Fitting an antibody to a loop and its neighboring helices on a Legionella ATPase

A protein surface that mixes greasy side chains, small hydroxyl groups and charges is awkward to bind. A partner has to cover the hydrophobic parts while compensating the polar ones for the water they lose. This site on a soluble P-type ATPase from Legionella poses that problem across a loop and several nearby helices, and the binder is an antibody Fv. All structures and binding changes here are computed predictions, with no measurement to confirm them.

The target sequence: MGHSMIKVNIPGFTDLTIHDVILDYNGTLAVDGLLITGVASELIELSKKVTIHVVTGDSLGTAKSELQGIPCNVLIVPPMEQGLAKQNYLQKLNAKETVSIGNGRNDQQVMKDSAVGILILGKEGTAVEALNAADIVVSNIFDAINLLQHPNRLLSTLRS

The starting design: VH: QITLKESGPTLVKPTQTLTLTCTFSGFSLTTFGVAVSWIRQPPGKALEWLASIYSDDYKANNPSLKSRLTVTKDTSKNQVVLTMTNMDPVDTATYYCARMYFLPSYGEFSMVWGQGTLVTVSS VL: DIQMTQSPSSLSTSVGDRVTITCRASQGISSDLAWYQQKPGKAPKLLIYAADKLESGVASRFSGSGSGTDFTFTISSLQPEDVATYFCQQYLVYPFTFGQGTKLEIK

A model of the two together, with the target as the first chain:
């Protein structure tokens, strides 16, 4: 927000100005509600450049507690309507200036509609529809955040 | 060379508050990826993590002890302070502070421990 | 919380022997596992991190392997100075949790 944002000019792809990042919680930032070690510090650094939104149907209620102290917006949405709720939230933001990061289970449409969709590939594999929805596939959350912190890597990945 | 030293009382009465200070050298608690952790080991038992405080002020506390723990830092003094309320004889343990360095993107993890201090909780 | 279970709880063997200690996590922890050596009255010393990476300054006879839930720590040829208790620790999520330890002795 403010004076900081992530900007990349990418020949052959849309020029990017990123103000917002939407993240899923479980399977992206956490394992069974428990925040992955090191994620907090990465989100704190990222929040200096963009507004972070954690949109999840985590009915365990632990996401808000685990994210305490991290500058981010936490939105708990109905579990059975997660995809639609994430889509609606994206539309309240500027989708052309939003990156979505998730594991693809409830993120397919959000990834299609975001400026950049980043899929974190789980060990159990993923549906082809999730792979087709994403612009970038990485193996873990730290690699996803690093792409945003180092725009030249994002440029290299998306250049056509 | 990284060193850490725990200081504070070695005998505490039940219900009292324990305050331990970790004084360290050879690193700064201002560097990204650096945290100081408190871990304890009851006599003859497994290690138990208590809390961590990061260079960016992020704090994590063991959920089983959350209401009893406070961790603060003074980076100008190279100190981290653990406060634990309502001590009980079951809290008798050797208390360690440790410097954690963790950069997951680079596969880097390191832990350097202090010598520890035995705290006995007894009448 | 992720429980860490070590096997065996104690082991007595001869100098030069190969030592194997196992650690099982109650759920997948990827490769976010460390092995420590602790001698009596001393603080733990990190030997292995990321399941299989040797900490700087640690003897090459120590090694680790595994991922997911099942991990192995090995001393290829036991030396007298290796008498200690060995612990595994997961660092995938808070709270960090430790195995109960394996006490290693020489016959």
């Amino acid at each position: 927000m403010g004076h900081s944002m992530i900007k990349v000019n990418i020949p052959g792809f849309t020029d990017l100005t990123i103000h917002d990042v939407i993240l899923d919680y479980n399977g992206t930032l956490a394992v069974d509600g428990l925040l992955i070690t090191g994620v907090a510090s990465e989100l704190i650094e990222l929040s200096k450049k963009v507004t972070i939104h954690v949109v999840t149907g985590d009915s365990l209620g632990t996401a808000k507690s685990e994210l305490q102290g991290i500058p981010c917006n936490v939105l708990i949405v109905p579990p059975m309507e997660q995809g639609l709720a994430k889509q609606n939230y994206l539309q309240k933001l500027n989708a052309k200036e939003t990156v979505s990061i998730g594991n693809g289970r409830n993120d397919q449409q959000v990834m299609k509609d975001s400026a950049v969709g980043i899929l974190i590939l789980g060990k159990e594999g993923t549906a082809v529809e999730a792979l087709n929805a994403a612009d970038i596939v990485v193996s873990n959350i730290f690699d996803a955040i690093n792409l945003l912190q180092h725009p030249n890597r994002l440029l290299s990945t998306l250049r056509s | 060379q990284i060193t850490l030293k725990e200081s504070g009382p070695t005998l505490v009465k039940p219900t009292q508050t324990l305050t331990l200070t970790c004084t360290f050298s050879g690193f700064s608690l201002t560097t990204f990826g650096v945290a100081v952790s408190w871990i304890r080991q009851p006599p003859g038992k497994a290690l138990e993590w208590l809390a961590s405080i990061y260079s960016d002020d992020y704090k994590a506390n063991n959920p089983s002890l959350k209401s009893r723990l406070t961790v603060t830092k003074d980076t100008s003094k190279n100190q981290v302070v653990l406060t634990m309320t309502n001590m009980d004889p079951v809290d008798t343990a050797t208390y360690y502070c440790a410097r954690m360095y963790f950069l997951p993107s680079y596969g880097e993890f390191s832990m350097v421990w202090g010598q520890g201090t035995l705290v006995t909780v007894s009448s | 919380d992720i429980q860490m279970t070590q096997s065996p709880s104690s082991l007595s063997t001869s100098v030069g022997d190969r030592v194997t200690i196992t650690c099982r996590a109650s759920q997948g922890i990827s490769s976010d596992l460390a092995w420590y050596q602790q001698k009596p009255g001393k603080a733990p010393k990190l030997l292995i991190y990321a399941a299989d990476k040797l900490e700087s300054g640690v003897a090459s006879r120590f090694s680790g392997s595994g991922s997911g839930t099942d991990f192995t720590f090995t001393i290829s040829s036991l030396q007298p100075e290796d008498v200690a208790t060995y612990f595994c620790q997961q660092y995938l999520v808070y709270p960090f949790t430790f195995g109960q330890g394996t006490k290693l002795e020489i016959k």

Binder residues carry H: for the heavy chain or L: for the light chain, and target residues have no prefix. Numbering is sequential along each chain, not by an antibody scheme. Each variant is built on and compared with the reference, the best design so far.

H:F32M changes a phenylalanine in CDR-H1 that lies against Ser41, Glu42 and Glu45 on a target helix. Predicted affinity is far lower, and the phenylalanine stays. The variant cannot be placed reliably, but a flexible methionine may be a poor stand-in for a flat ring covering the helix.

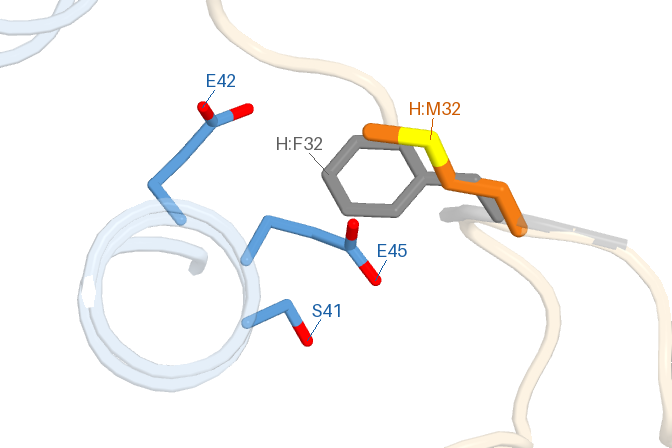
H:F32M, with the old side chain in gray, the new one in orange, and target residues Ser41, Glu42 and Glu45 in blue. In every panel, a dashed line is a polar contact in that particular model; some don't hold up in repeat predictions, and the text doesn't count them.

In CDR-L1, L:S30D replaces a serine that only grazes Lys123. The substitution is predicted to be beneficial, and this variant becomes the reference. The aspartate forms a salt bridge with Lys123, and the backbone of L:Val93 gains a hydrogen bond to Thr37. Pairing the lysine with an opposite charge is the likely source of the gain.

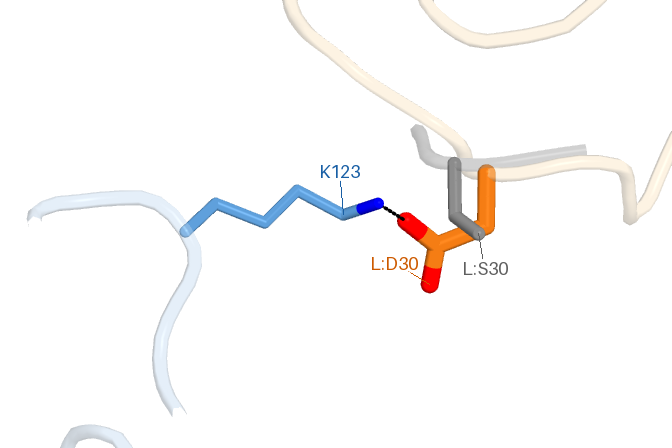
L:S30D beside target Lys123.

L:Y94L puts leucine in place of a CDR-L3 tyrosine that rests on Thr37. It scores far below the reference and is dropped. No dependable pose emerges, so the contacts offer no explanation, though leucine's branched shape may fit badly here.

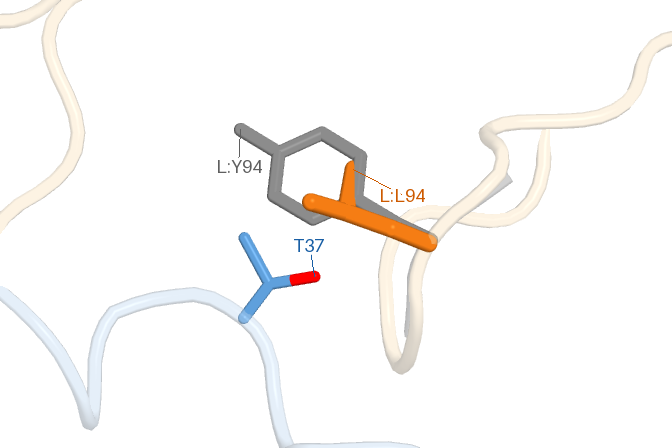
L:Y94L beside target Thr37.

H:Tyr58 in CDR-H2 packs against Ala40 and Ile70, and H:Y58D turns it into aspartate. This is predicted to be severely damaging, so the tyrosine is kept. The new binding geometry is uncertain, but a short, charged side chain would plausibly leave this hydrophobic patch poorly covered.

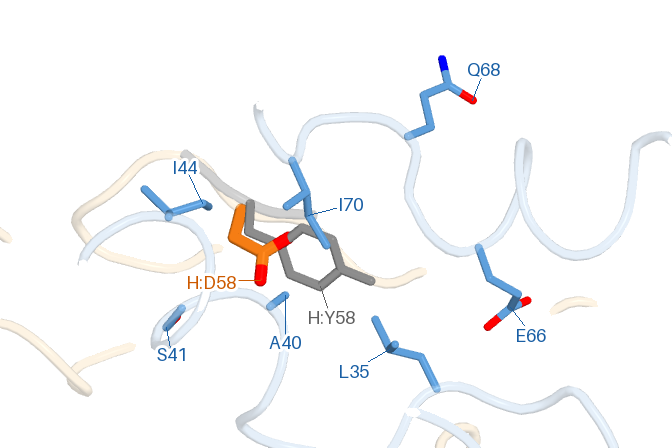
H:Y58D laid onto the earlier design's pose, with target Leu35, Ala40, Ser41, Ile44, Glu66, Gln68 and Ile70.

L:V93T alters the CDR-L3 valine that touches Leu34 and hydrogen-bonds to Thr37 through its backbone. The change is expected to hurt badly and is not kept. The model gives no trustworthy placement. Since threonine is nearly valine's shape, the likely problem is a hydroxyl where a methyl group suited the hydrophobic loop.

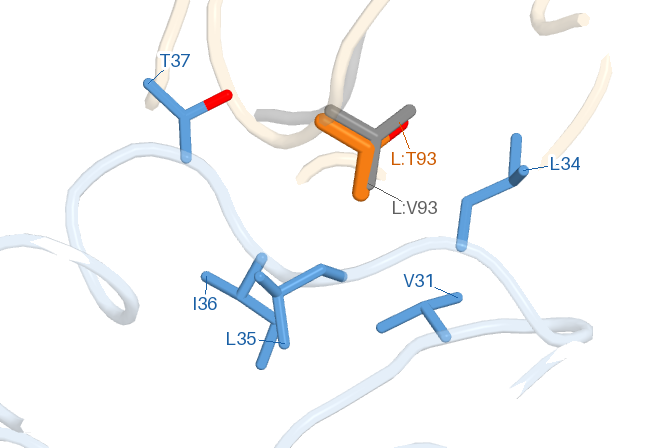
L:V93T with target Val31, Leu34, Leu35, Ile36 and Thr37.

Back in CDR-H2, H:Y54K swaps a tyrosine in faint contact with Thr37 and Ser41 for lysine. Predicted affinity is much lower, leaving the reference unchanged. The variant has no convincing pose, and such light contacts do not explain the loss. The ring may support neighboring binder loops, or a positive charge may be unwelcome here.

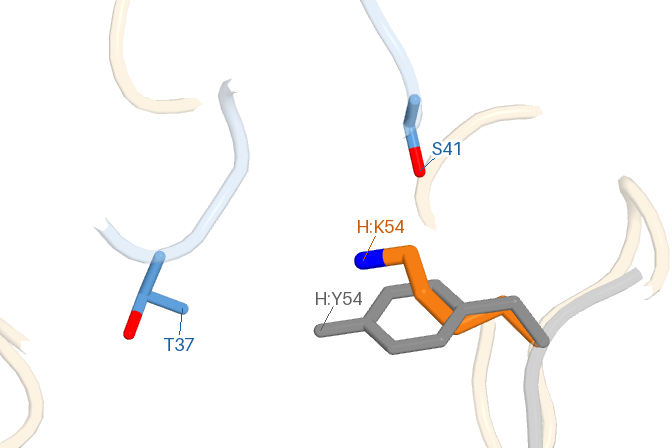
H:Y54K near target Thr37 and Ser41.

L:F96L shrinks a CDR-L3 phenylalanine that presses on Thr37. The variant scores above the reference and takes its place. Leucine itself only brushes Thr37, but L:Val93 now packs against Leu35 and Ile36, and L:Tyr94 gains a backbone-to-backbone hydrogen bond with Leu35. Less bulk seems to let CDR-L3 settle more closely along the target loop.

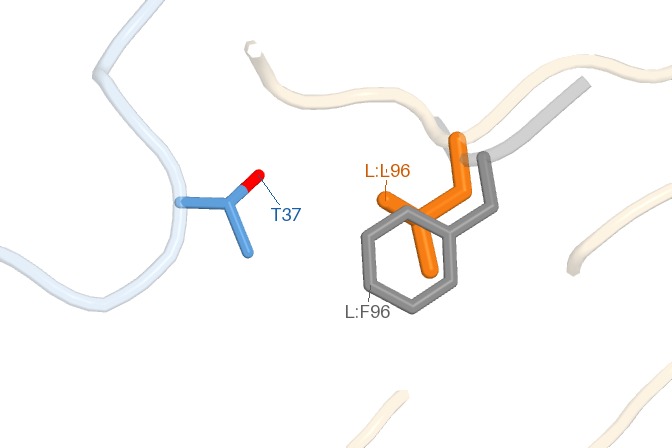
L:F96L beside target Thr37.

H:Asp56 in CDR-H2 hydrogen-bonds to Ser41 and packs against both Ser41 and Ile44. Replacing it with leucine, H:D56L, is predicted to be strongly deleterious, and the aspartate remains. Leucine keeps only the Ile44 contact. Elsewhere, H:Tyr58 loses its hydrogen bond to the Glu66 backbone, and L:Tyr94 its packing on Leu35. The bond to Ser41 probably helps align the wider interface.

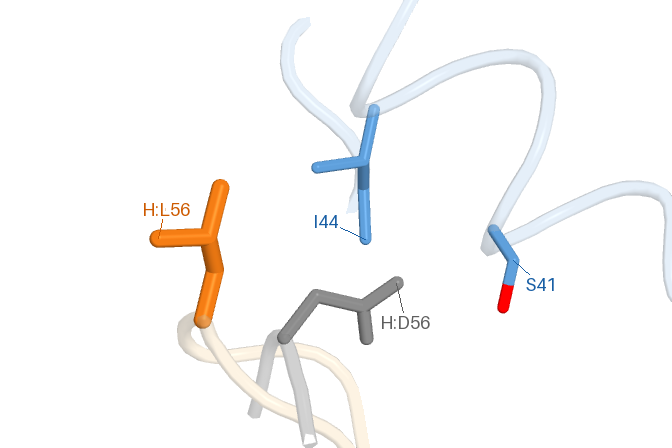
H:D56L with target Ser41 and Ile44.

L:V93I adds one carbon to a valine that now nestles among Val31, Leu34, Leu35 and Ile36. It scores far below the reference and is set aside. Isoleucine touches the same residues and H:Phe102 picks up Gly38, but L:Tyr94 loses its hydrogen bond and packing with Leu35, and H:Ser105 its hydrogen bond to Asn146. The extra bulk may wedge the loops apart. Together with the threonine variant, this suggests that both size and polarity matter here.

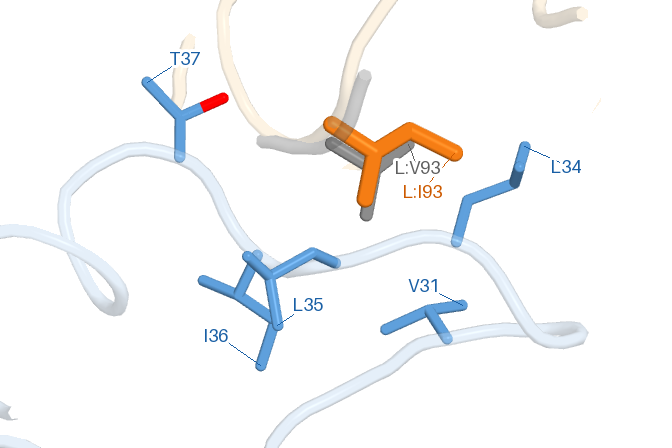
L:V93I with target Val31, Leu34, Leu35, Ile36 and Thr37.

L:Y91A removes the ring from a CDR-L3 tyrosine whose backbone hydrogen-bonds to Thr37. Predicted affinity is lower, so the reference stands. Alanine makes the same bond, which leaves the decline unexplained by target contacts. Perhaps the ring helps hold the binder's loop in shape.

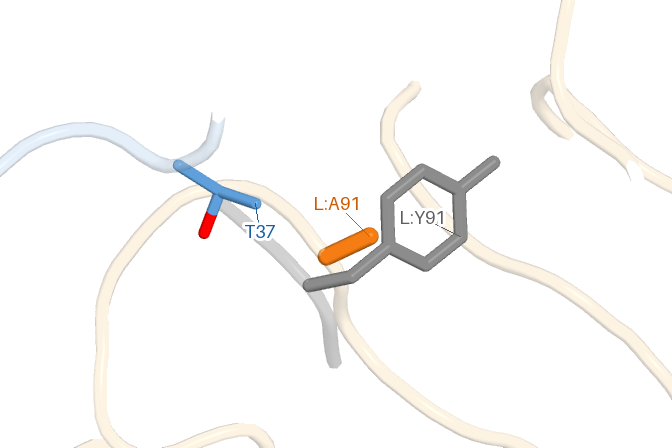
L:Y91A beside target Thr37.

L:Y94A trims the tyrosine that packs against Leu35 and Thr37 and shares a backbone hydrogen bond with Leu35. The substitution is predicted to be neutral and is not carried forward. Alanine only skims Leu34, Leu35 and Thr37, while L:Val93 loses its packing on Val31, Leu35 and Ile36, so the contacts do not account for the tolerance. The ring appears dispensable in this reference. Leucine's earlier result may reflect its shape, or the fact that L:Phe96 was still present.

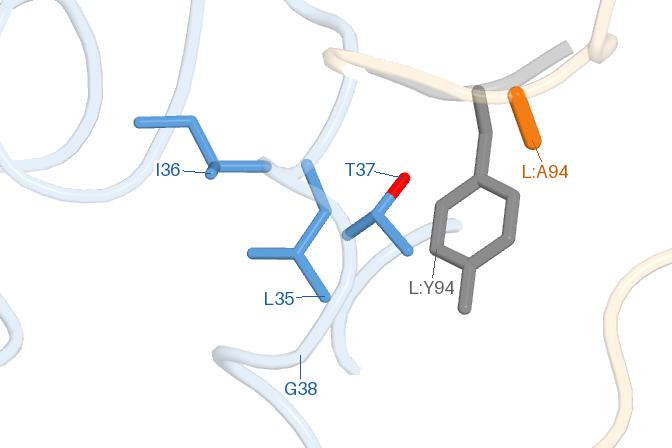
L:Y94A with target Leu35, Ile36, Thr37 and Gly38.

In CDR-H3, H:F102H exchanges a phenylalanine lying on Thr37 for histidine. This is expected to help, and the variant becomes the reference. Histidine packs on the same residue, so no new contact explains the gain. A smaller, more polar ring may better suit the surroundings of a threonine ringed by hydrogen bonds.

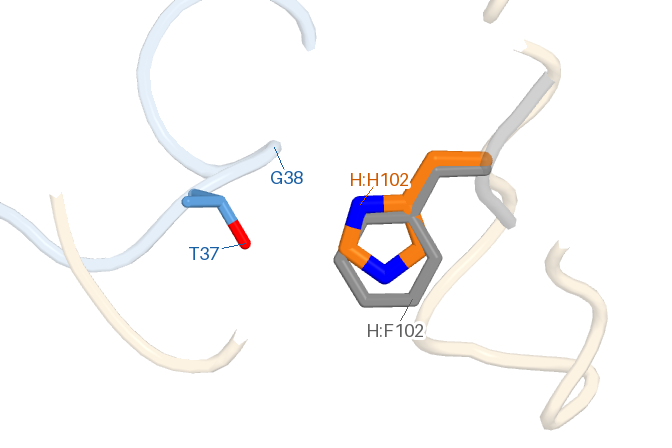
H:F102H with target Thr37 and Gly38.

H:S105D puts a charge on a CDR-H3 position where serine now makes only glancing contact with Glu42 and Phe142. The change is predicted to be tolerated without benefit, and serine is retained. Aspartate hydrogen-bonds to Asn146 but sits near the likewise negative Glu42, and the two effects may cancel.

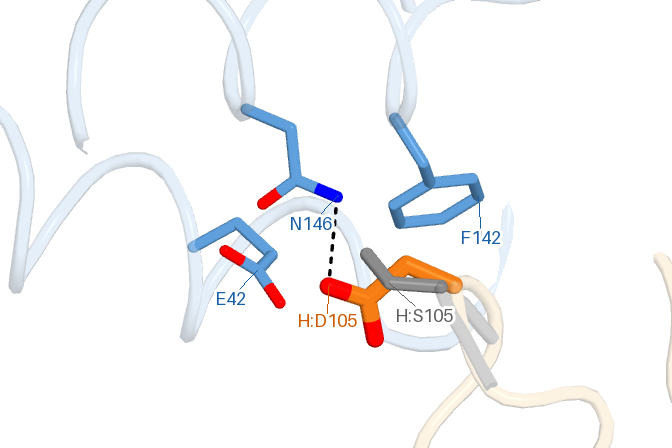
H:S105D with target Glu42, Phe142 and Asn146.

Next door, H:P104L replaces a proline that sits against Phe142. Predicted affinity is far lower, and proline stays. Leucine still reaches Phe142, so lost contact is not the evident cause. Proline's restraint on the CDR-H3 backbone may be what matters.

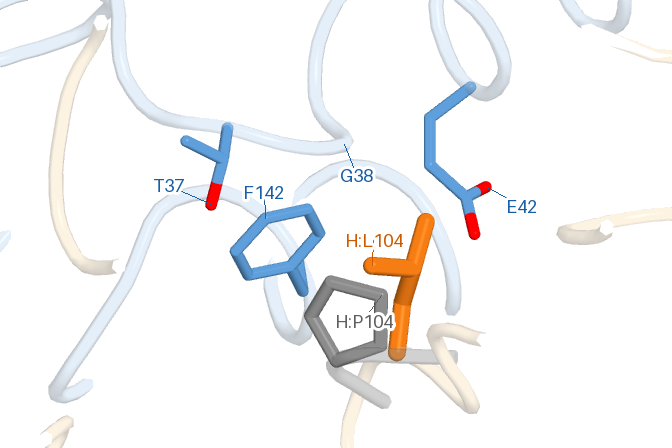
H:P104L with target Thr37, Gly38, Glu42 and Phe142.

The best design of the series carries L:S30D, L:F96L and H:F102H. Its predicted affinity is far higher than that of the starting design, and its interface is modelled with confidence.

The final sequences: VH: QITLKESGPTLVKPTQTLTLTCTFSGFSLTTFGVAVSWIRQPPGKALEWLASIYSDDYKANNPSLKSRLTVTKDTSKNQVVLTMTNMDPVDTATYYCARMYHLPSYGEFSMVWGQGTLVTVSS VL: DIQMTQSPSSLSTSVGDRVTITCRASQGIDSDLAWYQQKPGKAPKLLIYAADKLESGVASRFSGSGSGTDFTFTISSLQPEDVATYFCQQYLVYPLTFGQGTKLEIK

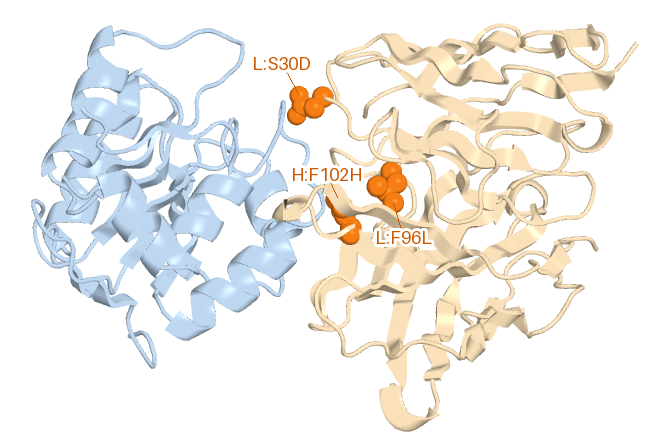
The whole final complex, with the target in pale blue, the binder in pale orange and the side chains that differ from the start as orange spheres.

The predictions favor a binder that lays CDR-L3 closely along the target loop, with the backbones of L:Tyr91 and L:Leu92 bonded to Thr37 and that of L:Tyr94 to Leu35. They prefer a small hydrophobic valine at L:93, leucine over phenylalanine at L:96, and tyrosine over alanine at L:91. An acid at L:30 complements Lys123.

On the heavy chain, they favor aromatic rings at H:32 against the helix, at H:58 over Ala40 and Ile70, and at H:54 despite its light contact. Aspartate suits H:56 opposite Ser41, histidine suits H:102 on Thr37, and proline suits H:104 against Phe142. The changes they warn against are added bulk or polarity at L:93, the charged replacements tried for the CDR-H2 tyrosines, methionine at H:32, and leucine at H:56, H:104 or, at least alongside L:Phe96, L:94.